The target was a DUF2190 family protein from Eubacteriales, possibly a single domain of it. The site was a patch of strands and loops beside a short helix, where small residues lay among several charged ones. The binder was an antibody Fv.

Target sequence: MNYNQIGDVTATFRTSGNVLVGDLVSLKENSTVQSAAADEEIIGVCVSKNGIYAGVQVRGGVTVACADSALKVGYRQLKAAADNKIALGTAGAYHLVVSVDTAAETAMVLL

Starting binder: VH: EVQLVESGGGLVQPKGSLKLSCAASGFTLSNNVMNWVRQAPGKGLEWVARIYVKEMNYVTYYADSVKDRFTISRDDSQSMLYLQMNNLKTEDTAMYYCVRGNSDYWGQGTSVTVSS VL: DIQMTQSPASLSASVGETVTITCRASGNIDKYLAWFQQKQGKSPQLLVYNANTLEDGVPSRFSGSGSGTQYSLKINSLQPEDFGSYYCQHHYSSPYTFGGGTKLEIK

Predicted complex (target, then binder):
């Protein structure tokens, strides 16, 4: 199946703290991201680093670790959990959960 | 039938090395996060290491007590999980279990004794 | 690191009694907690996951409860096959630590 190749959007942010490639990130302040702590809103995934700058994918499909085995497909409010995982939130933006794999403890999400 | 069969345990001297294997069958290993858990004789359970699937770039996590000495790895094409143990210490003496990520299946374990 | 404090360390009870084992986490683990039973000479077996979900095939006399930092495993109407060791484990964050265990002995 061909996926639509136009879905991924990446933007450059300053980093606060030690943001690593693969980290879920949250906004700390203007144009600055940090690795998302538990309960924070997820704005994207770090896909590259150059010094104090990170490339962050803010749109498109990502596979992420899933903390909540009750997570189901569909539009869900999501938050960061510990260990770079997603979990169900009670506030914030909705994200499309495309698939959940309980054996791998992952989900595929459109940002 | 799901099976997890550990092997490679034995007696080893301190500062030695050992590689444990876990043969998986009855399920698709490549779809599962996998763990090693150990239990010292007469003691409780201690989580050792975890490895995620290919889609997560095989990201790994380790207990502090084994970090930089142990390496978890997998060969999905051969349905094998591994634990490379270097610079072994007497406190590494334990039964080592291969554990499927949802923890619903544990192997019978392989015994490691680190003794001078 | 989140530490799990499991109590009691040992417990004696008679067949037919109800017992409760507790685990306290040093920080919020958001119900990412499992309970295991280990009989002597055997591998552990999963009883409960996500704090309160019973694994398939586990008798309904077992139940889990709790949230935040406080969790319990309750065994109603103890049977002779229930003696052994019990462990909790959180899966909230690395390291995925176990509680110290509870040895359940029949009086």
């Amino acid at each position: 199946m061909n996926y639509n190749q136009i879905g991924d959007v990446t933007a450059t942010f300053r980093t606060s703290g030690n943001v690593l490639v693969g980290d879920l990130v949250s906004l700390k302040e203007n144009s600055t991201v940090q690795s998302a702590a538990a309960d924070e809103e997820i704005i994207g995934v770090c896909v590259s680093k150059n010094g104090i700058y990170a490339g962050v994918q803010v749109r498109g499909g990502v596979t992420v670790a899933c903390a909540d085995s009750a997570l189901k497909v569909g539009y869900r409010q999501l938050k960061a959990a510990a260990d770079n995982k997603i979990a169900l939130g009670t506030a914030g933006a909705y994200h499309l959960v495309v698939s959940v794999d309980t054996a791998a403890e992952t989900a595929m999400v459109l940002l | 039938e799901v099976q997890l069969v550990e092997s490679g345990g034995g007696l080893v001297q301190p500062k030695g090395s050992l590689k444990l294997s876990c043969a998986a069958s009855g399920f698709t290993l490549s779809n599962n996060v996998m763990n090693w858990v150990r239990q010292a004789p007469g003691k409780g359970l201690e989580w050792v290491a975890r490895i995620y699937v290919k889609e997560m770039n095989y990201v790994t996590y380790y207990a502090d007590s084994v970090k930089d000495r142990f390496t978890i790895s997998r060969d999905d094409s051969q349905s094998m999980l591994y634990l490379q143990m270097n610079n072994l210490k007497t406190e590494d003496t334990a039964m080592y279990y291969c554990v499927r990520g949802n923890s619903d299946y544990w192997g019978q374990g392989t015994s490691v004794t680190v003794s001078s | 690191d989140i530490q799990m404090t499991q109590s009691p360390a040992s417990l004696s009870a008679s067949v037919g009694e109800t017992v409760t084992i507790t685990c306290r986490a040093s920080g919020n683990i958001d119900k990412y907690l499992a309970w295991f039973q280990q009989k002597q000479g055997k591998s552990p077996q999963l009883l409960v996951y996500n704090a309160n979900t019973l694994e398939d095939g586990v008798p309904s006399r077992f139940s889990g409860s709790g949230s935040g930092t406080q969790y319990s495993l309750k065994i109603n109407s103890l049977q002779p096959e229930d003696f052994g060791s019990y462990y909790c484990q959180h899966h909230y964050s690395s390291p995925y630590t176990f509680g110290g265990g509870t040895k359940l002995e029949i009086k």

All structures here were modeled, so every effect on binding is a prediction and not a measurement. Heavy-chain residues carry the prefix H:, light-chain residues carry L:, and target residues have none. Numbering runs sequentially along each chain and follows no antibody scheme.

In the starting model, the backbones of H:N31 and H:V33 hydrogen-bonded to those of helix residues A104 and A103. H:R50 formed a salt bridge with E105, while CDR-H2 rested against the strand from T63 to A65. The light chain reached A67, D68, S69, K79 and D83.

## Mutant 1

The first mutation was H to K at position L:91, in CDR-L3, and the predicted interaction with the target benefited. The histidine had only grazed K85, whereas the lysine formed a salt bridge with E105. Lysine is longer and more reliably positive, so the gain probably came from giving this glutamate a second partner alongside H:R50. The mutation was carried forward.

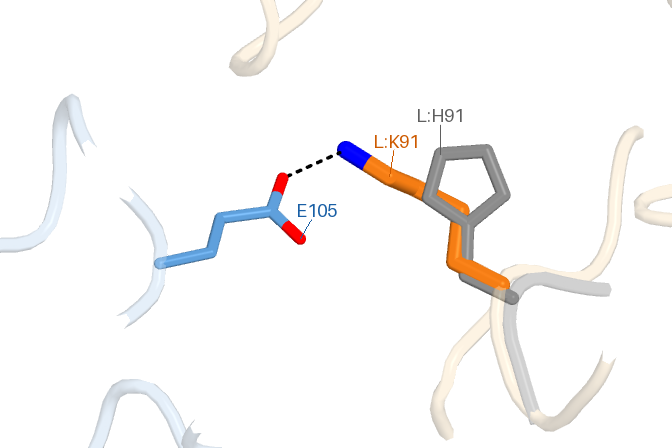
H to K at position L:91 is shown with E105, the old side chain in gray, the new one in orange and the target in blue. The close-ups each come from a single predicted structure, whose polar contacts are dashed; the discussion ignores those that don't recur across predictions.

## Mutant 2

Changing Y to L at position L:92 gave a mutant predicted to be level with the best design so far. Both residues hydrogen-bonded to K85 through their own backbone, a contact that needs no particular side chain. L:S94 gained a hydrogen bond to D83, without evident benefit. The tyrosine stayed.

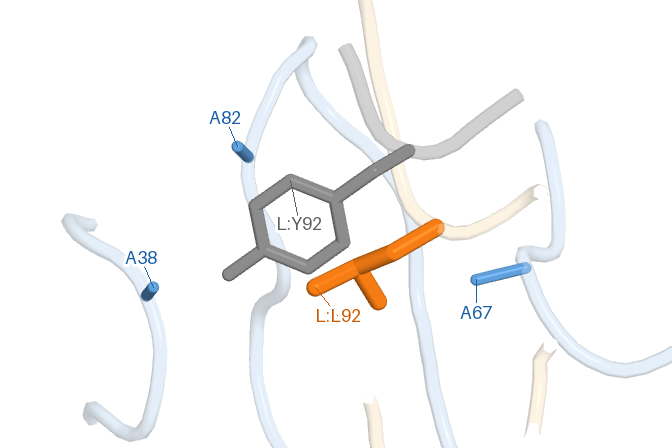
Y to L at position L:92 is shown with A38, A67 and A82.

## Mutant 3

With N to D at position L:50, in CDR-L2, predicted affinity was unaltered. Aspartate has nearly the shape of asparagine and kept the hydrogen bond to S69. It also put a negative charge near D68, but any repulsion seemed too weak to matter. The mutation was not kept.

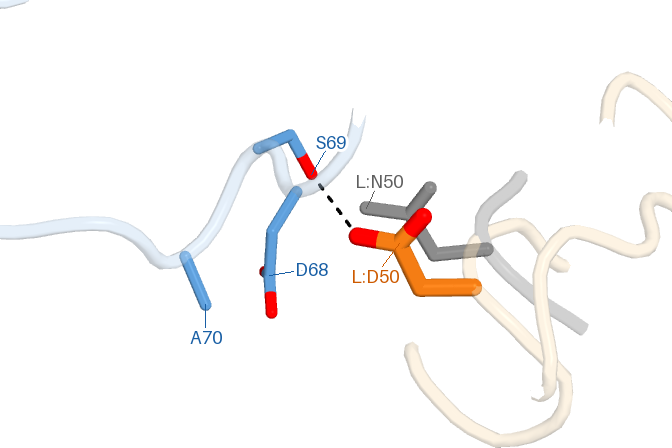
N to D at position L:50 is shown with D68, S69 and A70.

## Mutant 4

This mutant combined N to K at position H:102 with S to G at position H:103, and it was predicted to outperform the best design so far. In CDR-H3, the asparagine had brushed E105, and the lysine lay at the fringe of both D68 and E105. Neither residue at H:103 made a lasting target contact.

Such faint contacts did not explain the gain. A positive charge may have suited the two nearby acids, or glycine may have eased the loop's shape, but the mutations were not tested apart. Both were carried forward.

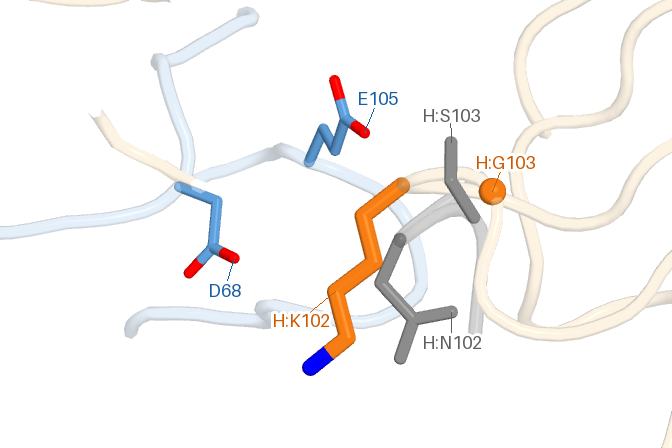
N to K at position H:102 and S to G at position H:103 are shown with D68 and E105.

## Mutant 5

Modeled together, N to R at position H:32, S to T at position L:93 and Y to R at position L:96 appeared to leave binding unaffected. H:R32 settled against A103, which the asparagine had only skimmed, and L:T93 turned a faint contact with D83 into a hydrogen bond. L:S94 also gained a bond to D83.

On the other side, L:R96 gave up the tyrosine's bond to D83 and sat near the like charge of K85, while L:K91 lost its salt bridge. Gains and losses may have canceled. None of the three was kept.

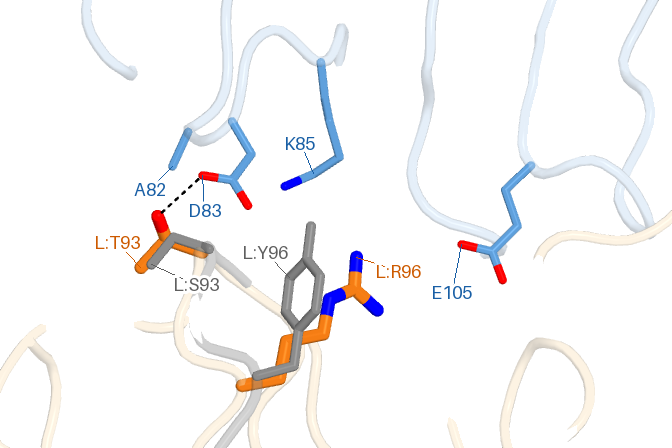
S to T at position L:93 and Y to R at position L:96 are shown with A82, D83, K85 and E105.

## Mutant 6

Relative to the best design so far, T to D at position L:53 probably bound the same. Neither side chain at this CDR-L2 position engaged the target consistently, so the new charge had no partner in this pose. The threonine stayed.

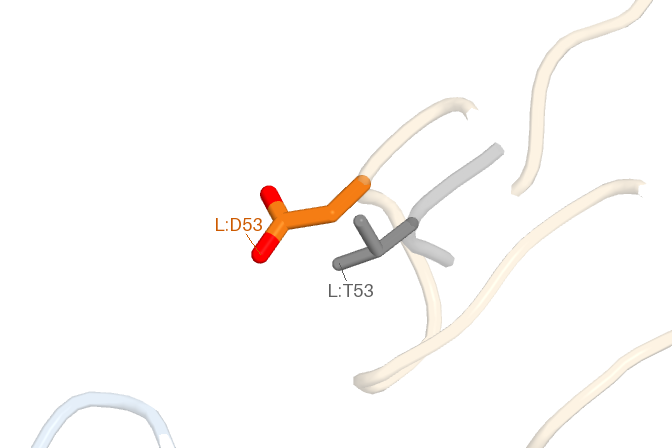
T to D at position L:53 is shown, with no target residue near enough to draw.

## Mutant 7

After E to I at position H:55 and Y to F at position L:49, the predicted interaction was unaffected. Isoleucine leaned on T63 just as glutamate had. In the light-chain framework, phenylalanine lost the tyrosine's contact with D68, and L:Y92 came away from A82. Those contacts apparently contributed little in this pose. Neither mutation was kept.

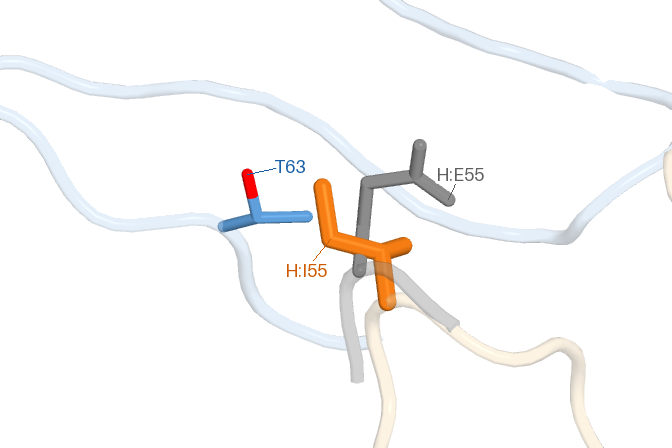
E to I at position H:55 is shown with T63.

## Mutant 8

Three mutations, Y to L at position H:52, I to V at position L:29 and T to D at position L:53, placed this mutant above the best design so far in predicted binding. H:L52 kept the contact with A65 using a smaller side chain, and position L:29 remained out of contact. L:D53 now hydrogen-bonded to S69.

The pose also shifted along the helix. The backbone bond of H:V33 moved from A103 to A104, that of H:N31 moved from A104 to T106, and H:N32 came to rest on A104. Removing the bulky ring may have let the binder seat differently. The aspartate had changed nothing alone in mutant 6, so its bond seemed to depend on the new pose, but no single mutation could be credited. All three were carried forward.

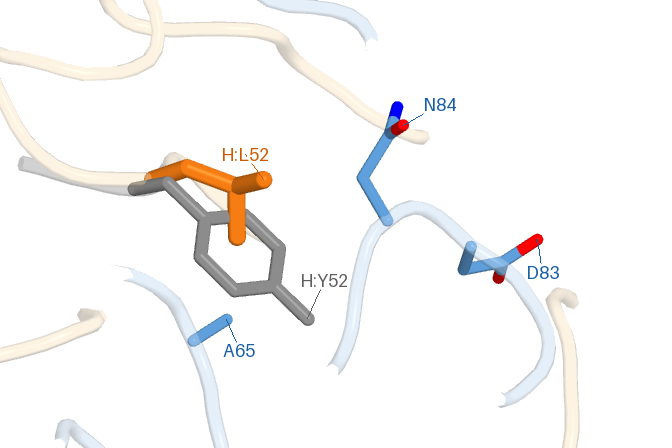
Y to L at position H:52 is shown with A65, D83 and N84, the old binder overlaid on the new pose.

## Mutant 9

With V to N at position H:59 and Y to Q at position L:49, predicted affinity was compromised. The valine had lain against G22 and the tyrosine against T102, and neither replacement held its contact. Polar amides were probably poor substitutes for these packing surfaces, though the blame could not be divided. H:N31 and H:V33 also slipped back to their starting backbone bonds. Both mutations were dropped.

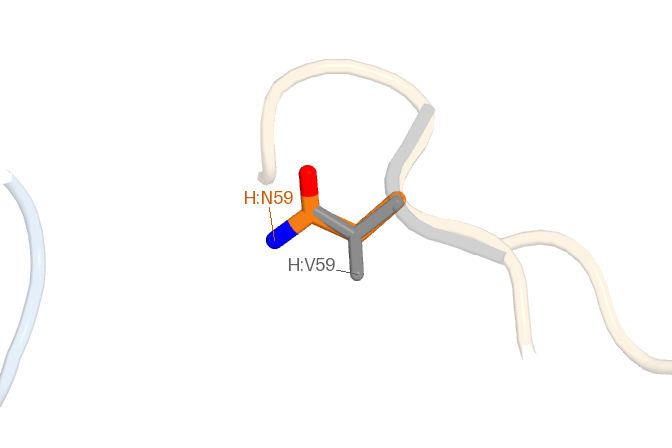
V to N at position H:59 is shown with the old binder overlaid on the new pose and no target residue near enough to draw.

## Mutant 10

Carrying V to Y at position H:33, G to D at position H:101 and Y to T at position L:96, the binder was predicted to underperform the best design so far by a wide margin. It adopted a different pose, with H:Y33 bonded to the backbone of G89 and H:D101 bonded to Y94. L:T96 lost the tyrosine's bond to D83.

Valine and glycine had both sat near A104 and E105. A large ring may not have fitted there, and an acid may have been repelled, so the new hydrogen bonds probably reflected displacement. The mutant was discarded.

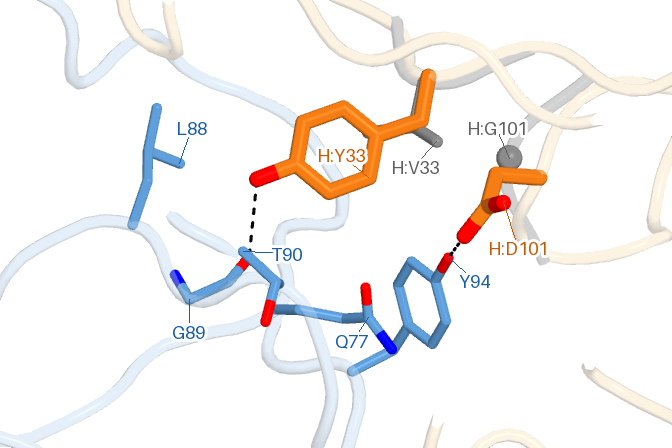
V to Y at position H:33 and G to D at position H:101 are shown with Q77, L88, G89, T90 and Y94, the old binder overlaid on the new pose.

## Mutant 11

The modeled combination of E to K at position H:55, M to I at position H:56 and K to H at position L:91 appeared to impair binding. H:K55 gained a salt bridge with D101 and a bond to T106, but gave up the glutamate's hydrogen bonds to T63. H:I56 reached V64, A65 and T106, losing the methionine's contacts with L24 and N84.

Restoring histidine removed a salt bridge to E105, which mutant 1 suggested was valuable, and the starting backbone bonds to the helix returned. The new charge pair evidently did not compensate. None of these mutations was kept.

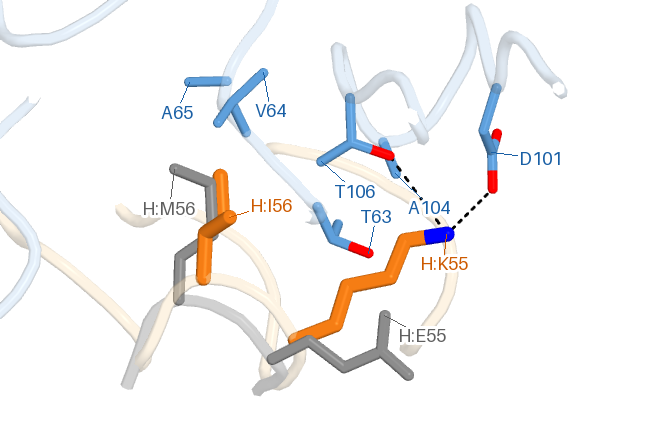
M to I at position H:56 and E to K at position H:55 are shown with T63, V64, A65, D101, A104 and T106, the old binder overlaid on the new pose.

## Mutant 12

Relative to the best design so far, V to H at position H:33 probably bound far worse. Histidine touched E105 and T106 and bonded to the backbone of E105, but the valine's backbone bond to A104 disappeared. So did the bond from H:N31 to T106 and CDR-H2 contacts with V62 and T63. As with tyrosine in mutant 10, a ring seemed too large here, and this time the mutation acted alone. The valine stayed.

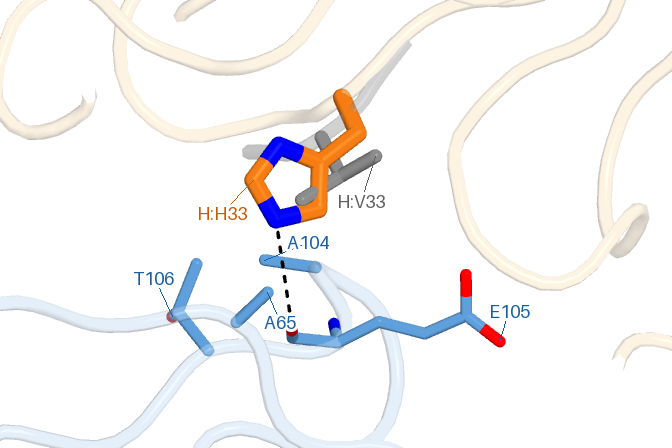
V to H at position H:33 is shown with A65, A104, E105 and T106.

## Mutant 13

With L to V at position H:52, N to P at position L:50 and D to E at position L:53, the predicted interaction suffered greatly. Valine no longer reached A65, which both tyrosine and leucine had touched. Proline still lay against S69, but the longer glutamate lost the aspartate's hydrogen bond to it.

Heavy-chain contacts with G22, T63 and N84 were lost too. Side-chain length may have mattered at H:52 and L:53, although proline could also have strained its loop. All three were dropped.

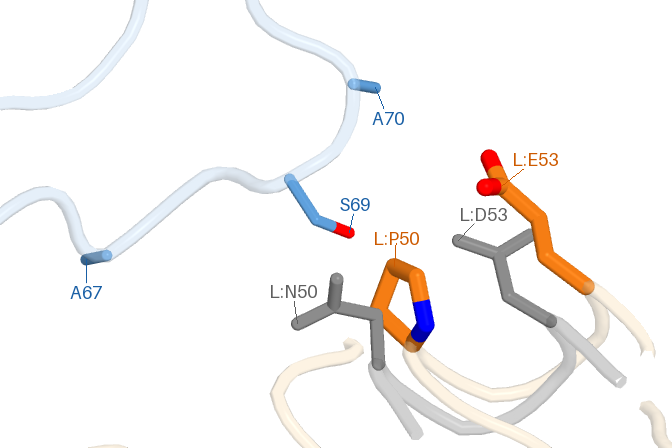
N to P at position L:50 and D to E at position L:53 are shown with A67, S69 and A70.

## Mutant 14

Pairing K to I at position H:102 with S to T at position L:93 put predicted binding far below that of the best design so far. In the pose reached by mutant 8, the lysine lay along T102, A103 and E105 and made a backbone bond to A103. Isoleucine merely grazed D68, and the helix contacts reverted to their starting pattern.

L:T93 again bonded to D83, as it had in mutant 5 without overall loss. That made removal of the long, positive lysine the likelier cause, though it was not isolated. Neither mutation was kept.

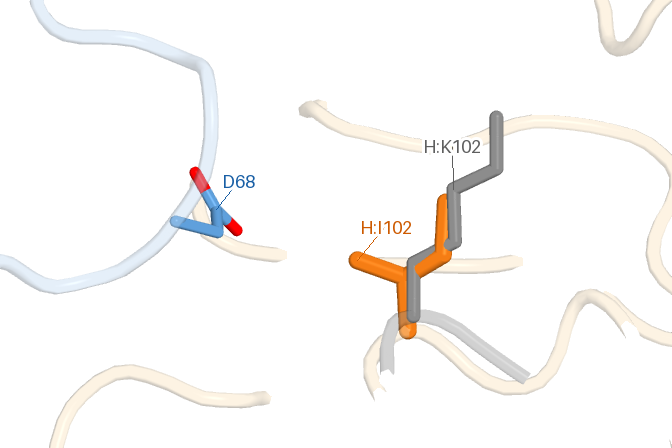
K to I at position H:102 is shown with D68, the old binder overlaid on the new pose.

## Mutant 15

For N to L at position H:32, R to Q at position H:50 and S to M at position L:94, predicted affinity was severely compromised. The original residues had touched A104, formed a salt bridge with E105 and made a backbone bond to D83, respectively. The mutant could not be placed reliably on the target, so its contacts offered no explanation. Losing the arginine's charge was one plausible cause, and the mutant was discarded.

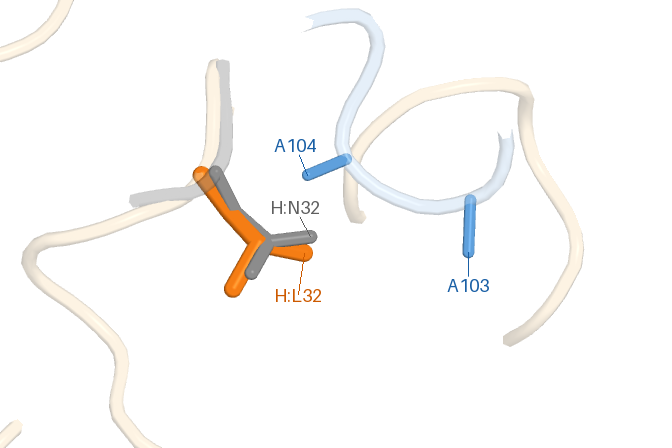
N to L at position H:32 is shown with A103 and A104.

## Mutant 16

With N to R at position H:32 and Y to F at position L:96, the binder was predicted to fall well short of the best design so far. Arginine contacted A103 in place of A104, the pose shifted, and H:V33 lost its backbone bond to A104. Phenylalanine lacked the hydroxyl needed to bond to D83.

Mutant 5 had tolerated both this arginine and the loss of this tyrosine, but in the earlier pose and with other bonds to D83 added. The cost therefore seemed to depend on context. Both mutations were dropped.

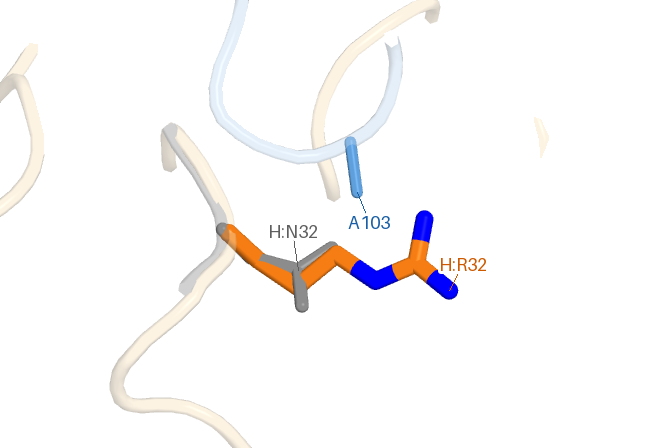
N to R at position H:32 is shown with A103, the old binder overlaid on the new pose.

## Mutant 17

Modeled alone, R to L at position H:50 appeared to impair binding sharply. The salt bridge with E105 vanished, leucine found no lasting contact, and the helix contacts slid back to their starting pattern. Together with mutant 15, this suggested that the arginine anchored the binder and that L:K91 could not do so alone. The arginine stayed.

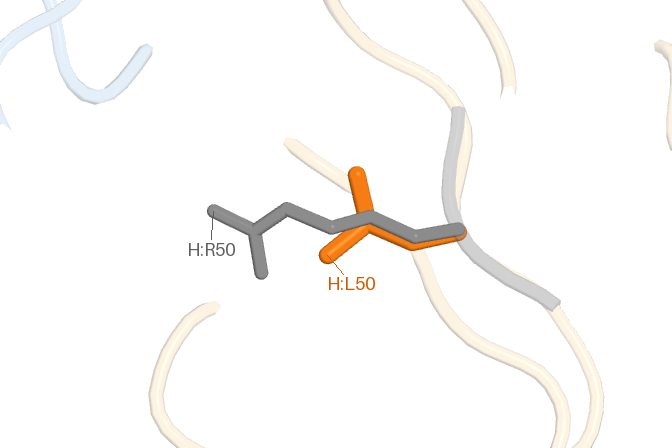
R to L at position H:50 is shown with the old binder overlaid on the new pose and no target residue near enough to draw.

## What the predictions favored

The best design overall was mutant 8, which had a confidently modeled interface and was predicted to bind far better than the start. Its new residues were H:L52, H:K102, H:G103, L:V29, L:D53 and L:K91.

Final binder: VH: EVQLVESGGGLVQPKGSLKLSCAASGFTLSNNVMNWVRQAPGKGLEWVARILVKEMNYVTYYADSVKDRFTISRDDSQSMLYLQMNNLKTEDTAMYYCVRGKGDYWGQGTSVTVSS VL: DIQMTQSPASLSASVGETVTITCRASGNVDKYLAWFQQKQGKSPQLLVYNANDLEDGVPSRFSGSGSGTQYSLKINSLQPEDFGSYYCQHKYSSPYTFGGGTKLEIK

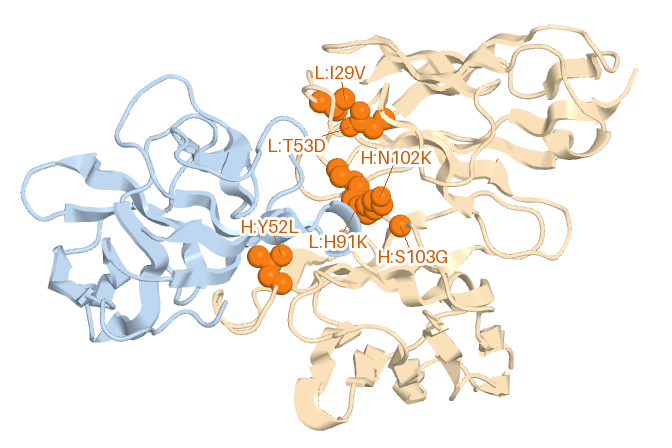
The final complex is shown with the target in pale blue, the binder in pale orange and the side chains that differ from the start as orange spheres.

Above all, the predictions favored long, positive side chains around E105. H:R50 and L:K91 formed salt bridges with it, each supported by a single mutation, while H:K102 lay alongside it and the helix. They also favored a compact valine at H:33, which allowed close backbone bonding to A104.

Evidence elsewhere came mostly from combined mutations. It favored hydrophobic side chains with enough reach in CDR-H2: leucine at H:52 against A65, methionine at H:56 across L24 and V64, and valine at H:59 over G22. At the edges, it favored hydrogen-bonding partners, with H:E55 for T63, L:D53 for S69 and L:Y96 for D83.

The predictions argued against removing positive charge near E105, placing a ring at H:33, or trading packing residues for shorter or polar ones. New polar contacts were a poor bargain in the models when they came at the cost of the backbone bonds to A104 and T106.